Scientist: The target is an S-protein homolog from Maleae, possibly one domain of it: MSDAVTVVIENYLWDQSGDSPLKVHCKSKDDDLGVHAVPLADSYEFKFHPNIFRTTLFYCSFEWPGQFHHFDIYDQGRDGGCVLDESVCLWRIQVNGPCRFNGYTGSYDLLYAWKD

The starting binder is a nanobody: QVQLQESGGGLVQAGGSLRLSCAASGSSLSKMNLGWYRQAPGKQRELVAVIVRSVTAYADSVKGRFTISRDNAKNTVYLQMDSLRPEDTAVYYCNAEARNPYSEQYWGQGTQVTVSS

Computed backbone of the complex, before any changes:
Amino acid sequence: MSDAVTVVIENYLWDQSGDSPLKVHCKSKDDDLGVHAVPLADSYEFKFHPNIFRTTLFYCSFEWPGQFHHFDIYDQGRDGGCVLDESVCLWRIQVNGPCRFNGYTGSYDLLYAWKD
Amino acid sequence: QVQLQESGGGLVQAGGSLRLSCAASGSSLSKMNLGWYRQAPGKQRELVAVIVRSVTAYADSVKGRFTISRDNAKNTVYLQMDSLRPEDTAVYYCNAEARNPYSEQYWGQGTQVTVSS
């Protein structure tokens, strides 16, 4: 088995008025990780071992007042070269979409659209 | 406001080692993303190593040879550079990024590392 991969999901919804906790619910084929409420600037993380067929997928819903979105937060085909030695994927959740840390540039510049 | 001051650069022969230090004042580094970047003459600045939250990562070109670390009590970040090569010659910059809406970044003045063959 490969080393464990850690996915980190940070609530970066700074542009929202008031306190807007981010509700995150991630699932894979085999696991339901449950709902996690993530306060602003805080994070939720989980760990797993990617399968040897390189098809591991974690799909998630992201909810805050008036908003409900989906995104595949880990797709082994897309993220197998995750930013940090394929062992850590760092995400900031923003209104316009999730943004991943780019280990080559040192910034969160890999912006993705919501999967709705 | 954060001020960063690098030290430890210099001239070293290929295969040698150097330890860079970056001391911060004005605010604690414990809640910032930290990094080392380098820029060789005529090239774009490139990421060398980062600490983001509790996670460290390295550019492929330095992985296994360089180690980034942090000492929160001394408010200092380090870059241990081993097995140095002439292509590591560059000005090395310390960077701190505040985790806030503006993602404010602070840079040191840079320290020259020269690796002779």

Where does it sit?

Colleague: On target strands carrying V8, E10, V88, L90, R92 and F101, and loops carrying Y12, W14, L84 and D85. Numbering runs sequentially along each chain, without an antibody scheme. All the complexes are models, and the binding outcomes are predicted from them rather than measured.

Scientist: What about V52F+R53K, in the binder's CDR2? V52 rests on target L90, and R53 hydrogen-bonds to the target's A41 backbone.

Colleague: Predicted affinity rises, making this the running best. K53 forms a salt bridge with target D42, binder L47 meets target L84, and F52 has no stable partner. The charge pair may help, but the replacements aren't separated.

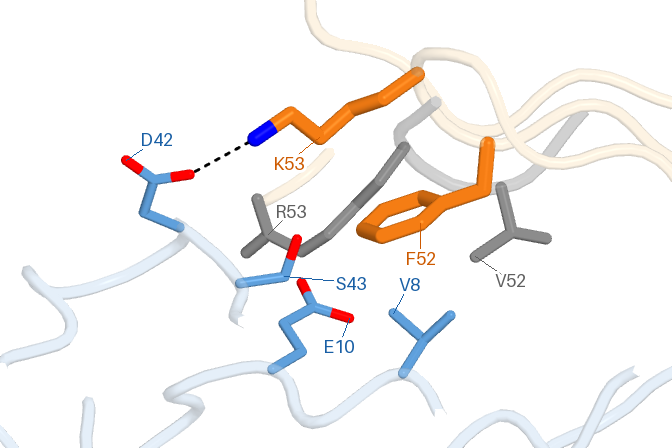
V52F+R53K near target V8, E10, D42 and S43, with the old binder overlaid on the new pose, old side chains gray, new ones orange and target residues blue. Throughout, dashed lines are the polar contacts of just the one model drawn; the description keeps to bonds found in a majority of the models.

Scientist: And A57K+Y58I? A57 lies against target V88, while Y58 grazes target L84 and D85.

Colleague: It ranks far worse, with no reliable placement of the binder. A long, charged lysine may fit poorly against that hydrophobic surface, though losing the tyrosine could also matter.

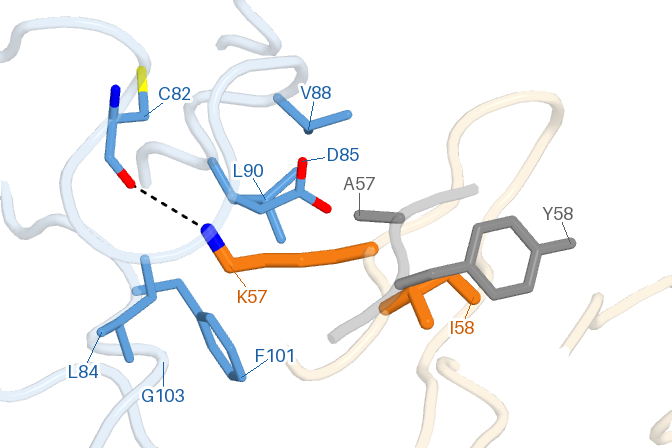
A57K+Y58I with target L84, D85, V88 and L90.

Scientist: Suppose it's A57K+P101V. Besides A57 on target V88, that changes the CDR3 proline resting on target W14.

Colleague: Predicted affinity falls sharply, and the pose is again uncertain. Lysine 57 is the common suspect, although it never appears alone.

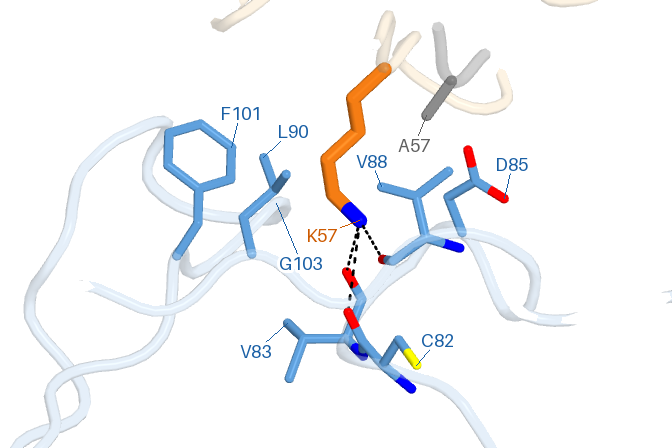
A57K beside target V83, V88, L90 and F101.

Scientist: How does V50I+S54W fare? V50 brushes target F101, and S54 brushes target E45.

Colleague: It is predicted to be neutral and isn't kept. The longer I50 settles against F101, while W54 finds no lasting partner, so the added bulk seems to buy little.

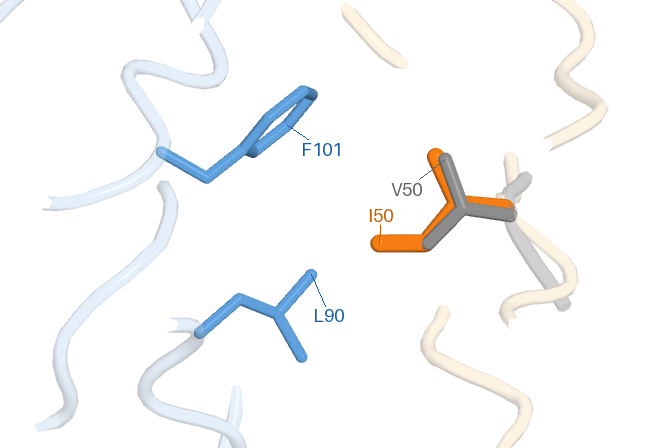
V50I near target L90 and F101.

Scientist: What of N100M+S103W? Both old residues hydrogen-bond to target Y12, N100 through its backbone.

Colleague: That is predicted to impair binding severely, and no trustworthy pose emerges. Tryptophan may crowd the space serine occupied, but the methionine's part is unknown.

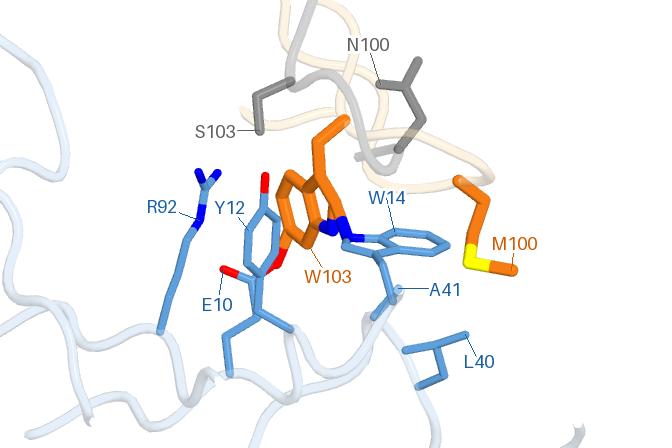
N100M+S103W with target E10, Y12, W14 and R92.

Scientist: Take N33D alone, in CDR1. The asparagine only skims target R92.

Colleague: The variant ranks about level, so N33 stays. Aspartate forms a salt bridge with R92 but also approaches target E10. Attraction and repulsion plausibly cancel.

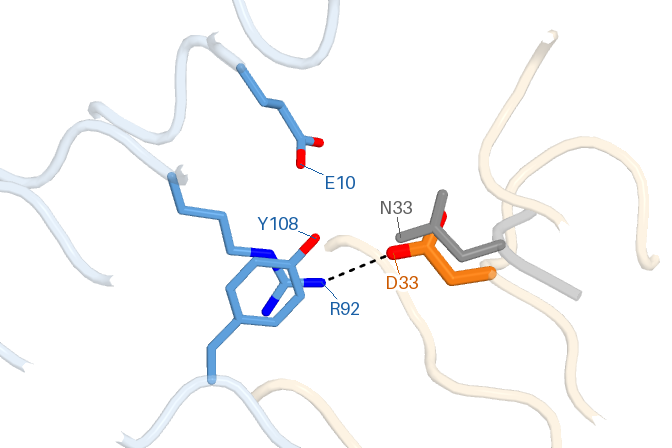
N33D beside target E10, R92 and Y108.

Scientist: What does K53F do, given the lysine's salt bridge with target D42?

Colleague: It is predicted to improve binding and becomes the running best. F53 lies across target E10, D42 and S43. Binder S54 gains a hydrogen bond to target E45, while N100 loses its bond to target Y12. Even polar residues have carbon surfaces, and covering them with a flat ring appears worth more than an exposed charge pair.

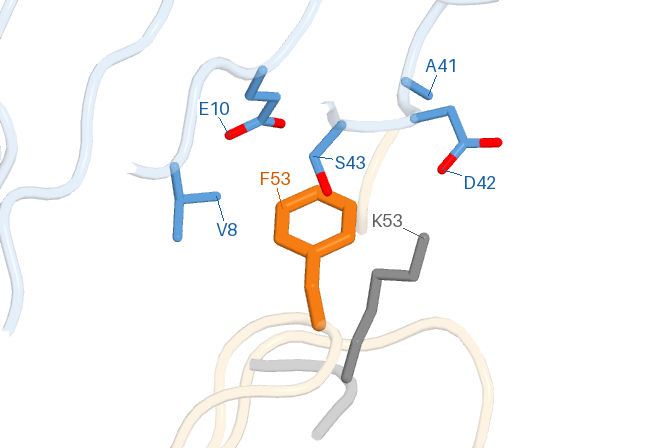
K53F among target V8, E10, D42 and S43.

Scientist: Consider V55Y+R99H. V55 sits against target V8, and R99 lightly touches target E10, W14 and A41.

Colleague: This is far inferior by the score. Y55 meets target T6 and V88, and H99 hydrogen-bonds to E10. But binder F53 shifts off target D42, and binder S54 and Y58 lose hydrogen bonds to target E45 and D85. The large tyrosine may displace CDR2, though H99 could contribute.

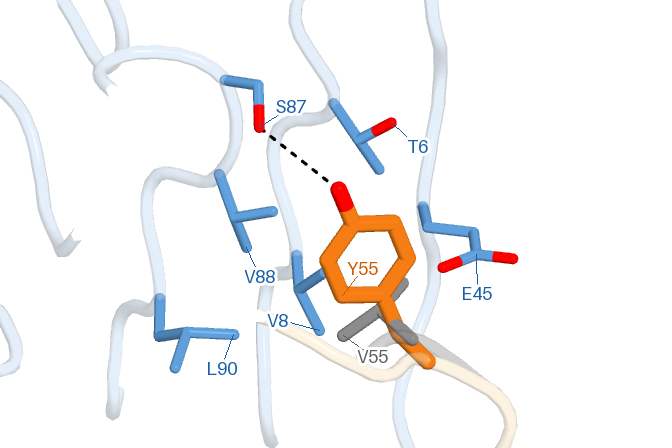
V55Y near target T6, V8, E45 and V88.

Scientist: And S54A+R99S? S54 hydrogen-bonds to target E45, and R99 has those same light contacts.

Colleague: It ranks worse. A54 has no hydroxyl for that bond, and S99 bonds to target E10. Binder F52, which by now rests on target L90 and F101, trades them for V8 and E10. Leaving that hydrophobic patch may be the cost.

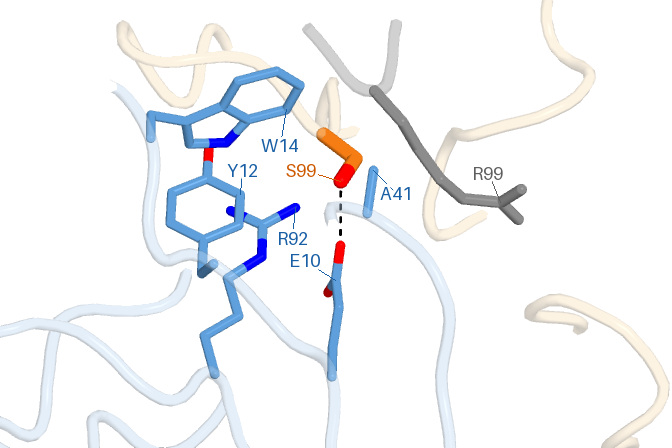
R99S with target E10, W14, A41 and R92.

Scientist: What happens with N95L+E97V, in CDR3? N95 has no consistent partner, and E97 forms a salt bridge with target R92.

Colleague: Predicted affinity rises greatly, and this is the new running best. Both new side chains lightly touch target F101 and G106, with V97 also near R92 and Y108. Binder framework Y37 now meets target G103 and hydrogen-bonds to its backbone, though some CDR2 contacts go. Burying polar groups costs them their water, so nonpolar ones may seat more easily here. The credit belongs to the pair.

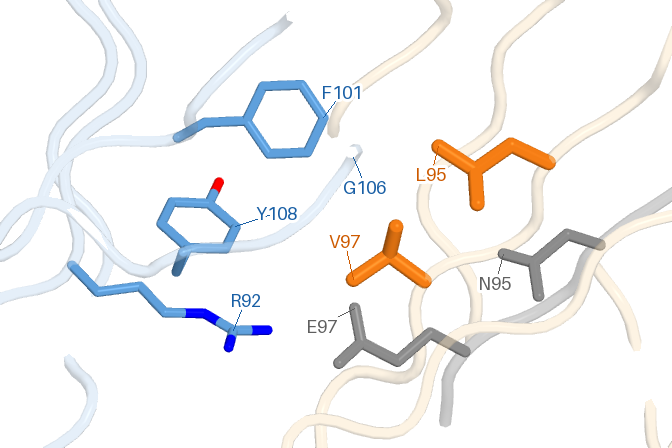
N95L+E97V beside target R92, F101, G106 and Y108.

Scientist: How about F53L+A59I? F53 covers target V8, E10, D42 and S43, while A59 grazes target L84 and D85.

Colleague: The pair is predicted to be deleterious. I59 makes fuller contact with L84 and D85, but L53 only skims D42 and S43, and binder V55 leaves target T6. Leucine probably covers too little of the ring's footprint.

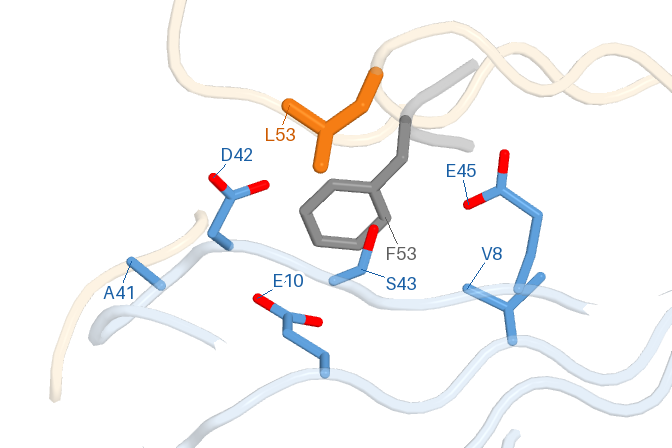
F53L near target V8, E10, D42 and S43.

Scientist: And Y102R+Q105F? Y102 brushes target Y12, and Q105 hydrogen-bonds to target S107.

Colleague: Predicted affinity hardly moves, and neither is kept. R102 still just brushes Y12, F105 leans on S107, and binder W107 meets target G106. Nonpolar contact may offset the lost hydrogen bond.

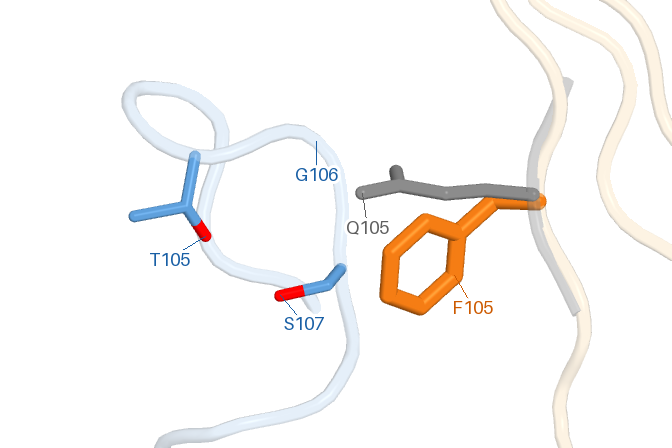
Q105F with target T105, G106 and S107.

Scientist: Where does F53I+Y102W land? F53 spans target V8, E10, D42 and S43, and Y102 is marginally touching target Y12.

Colleague: It is inferior by the score. I53 keeps E10 and S43 but loses V8 and D42, and W102 has no regular partner. Reduced coverage at 53 is again a plausible cause.

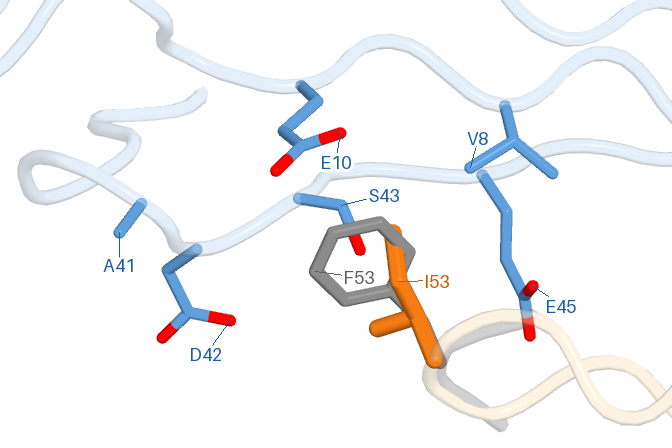
F53I among target V8, E10, D42 and S43.

Scientist: What about F53Y+R99G? That changes the same ring, plus an arginine grazing target W14, A41 and R92.

Colleague: Predicted affinity falls. Y53 hydrogen-bonds to target E10 but gives up V8 and D42, and G99 makes only faint contacts. The hydroxyl may reposition the ring, or glycine may loosen CDR3.

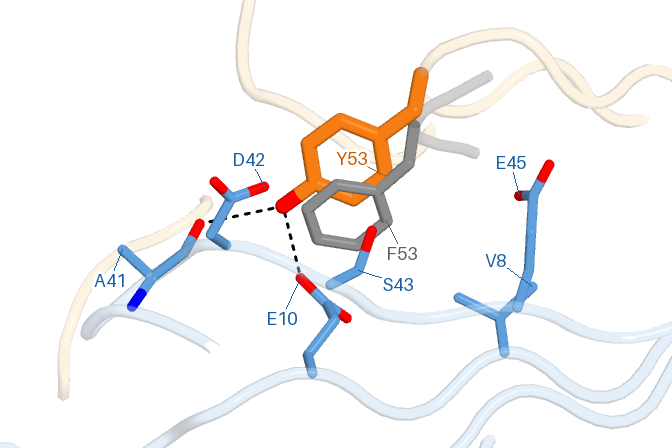
F53Y beside target V8, E10, D42 and S43.

Scientist: Take L95D+P101Y. L95 lightly touches target F101 and G106. P101 rests on target W14, with a backbone hydrogen bond to target Y12.

Colleague: It ranks far worse. Y101 keeps W14 but loses the backbone bond, and D95 finds no partner. Binder Y37 leaves target G103, and binder A98 loses its backbone bond to target R92. An unpaired charge beside a nonpolar patch is a likely problem, though the tyrosine may add to it.

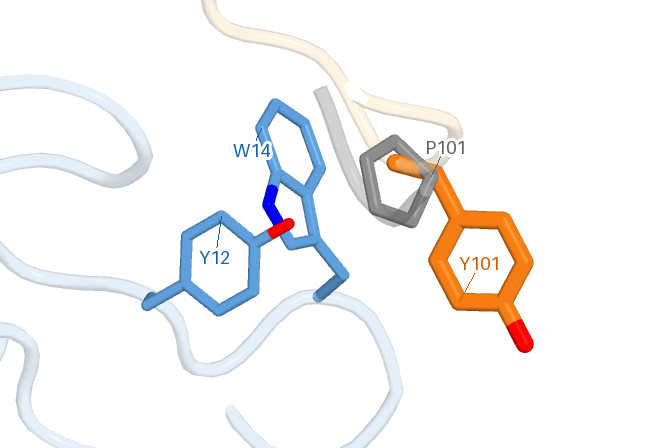
P101Y with target Y12 and W14.

Scientist: What does Y58F do? The tyrosine skims target L84 and S87.

Colleague: It is predicted to be neutral, so Y58 stays. F58 skims the same residues, and binder A57 regains target V88. The hydroxyl appears dispensable.

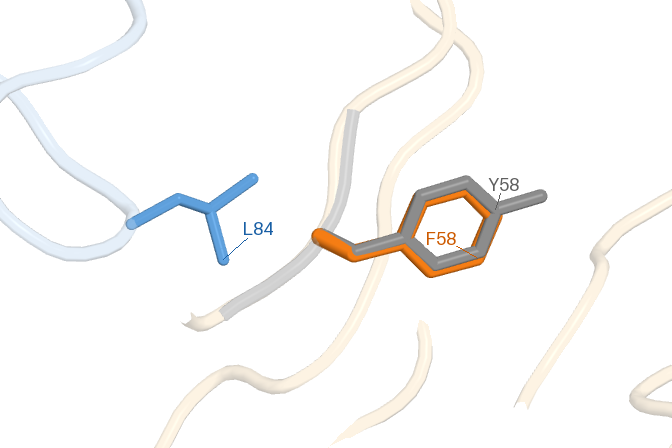
Y58F next to target L84.

Scientist: And F53Y+V55P? F53 has its usual footprint, and V55 contacts target T6, V8 and E45.

Colleague: That is predicted to impair binding heavily. Y53 keeps the footprint and adds hydrogen bonds to target E10 and the A41 backbone, so its contacts don't explain the drop. P55 loses V8, and proline may distort CDR2.

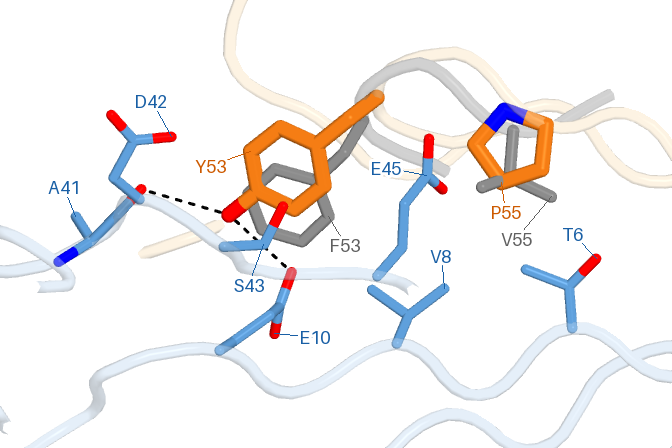
F53Y+V55P near target T6, V8, E10, A41 and E45.

Scientist: How does N100I+P101A fare? Both old residues bond through their backbones to target Y12, and P101 rests on target W14.

Colleague: It ranks about the same and isn't adopted. I100 retains its backbone bond, and A101 still touches W14. Its bond to Y12 goes, but binder Y102 supplies one. Backbone bonding probably lets this stretch tolerate some different side chains.

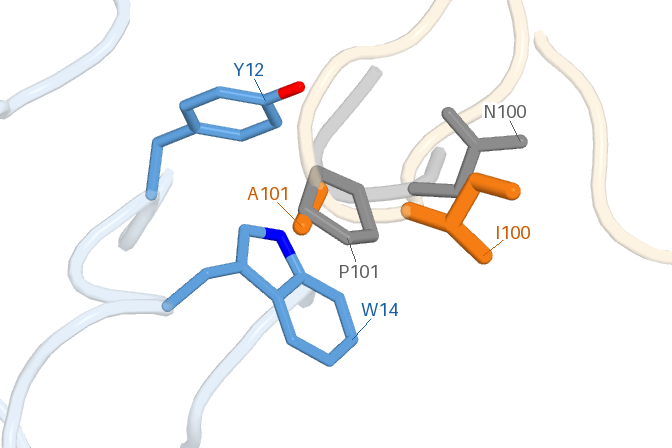
N100I+P101A beside target Y12 and W14.

Scientist: Which design is best overall?

Colleague: The one carrying V52F+R53F+N95L+E97V, which ranks far better than the start and has a confidently modeled interface: QVQLQESGGGLVQAGGSLRLSCAASGSSLSKMNLGWYRQAPGKQRELVAVIFFSVTAYADSVKGRFTISRDNAKNTVYLQMDSLRPEDTAVYYCLAVARNPYSEQYWGQGTQVTVSS

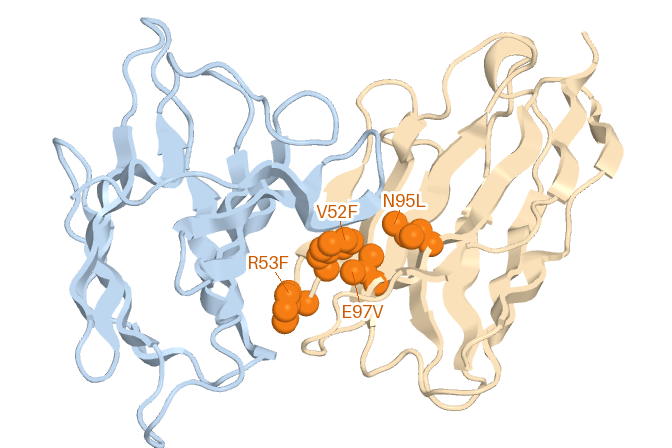
The whole final complex, target pale blue and binder pale orange, with side chains that differ from the start as orange spheres.

Scientist: So what does this target want from a binder?

Colleague: The predictions favor phenylalanine at binder 53, across target V8, E10, D42 and S43, and nonpolar residues at 95 and 97, near target F101. Both gains come despite losing a salt bridge. Binder F52 covers target L90, F101 and Y108, and compact V55 meets target T6, V8 and E45. Framework L47 lies against target V83 and L84, while framework Y37 and R45 bond to the target backbone at G103 and Y104. CDR3 holds target Y12 and R92 largely through backbone hydrogen bonds, with a small residue at 101 against target W14.

The predictions disfavor variants with lysine at 57, aspartate at 95, tyrosine or proline at 55, tryptophan at 103, leucine, isoleucine or tyrosine at 53, or histidine, serine or glycine at 99. Each of those comes paired with another replacement, so the individual blame remains an inference.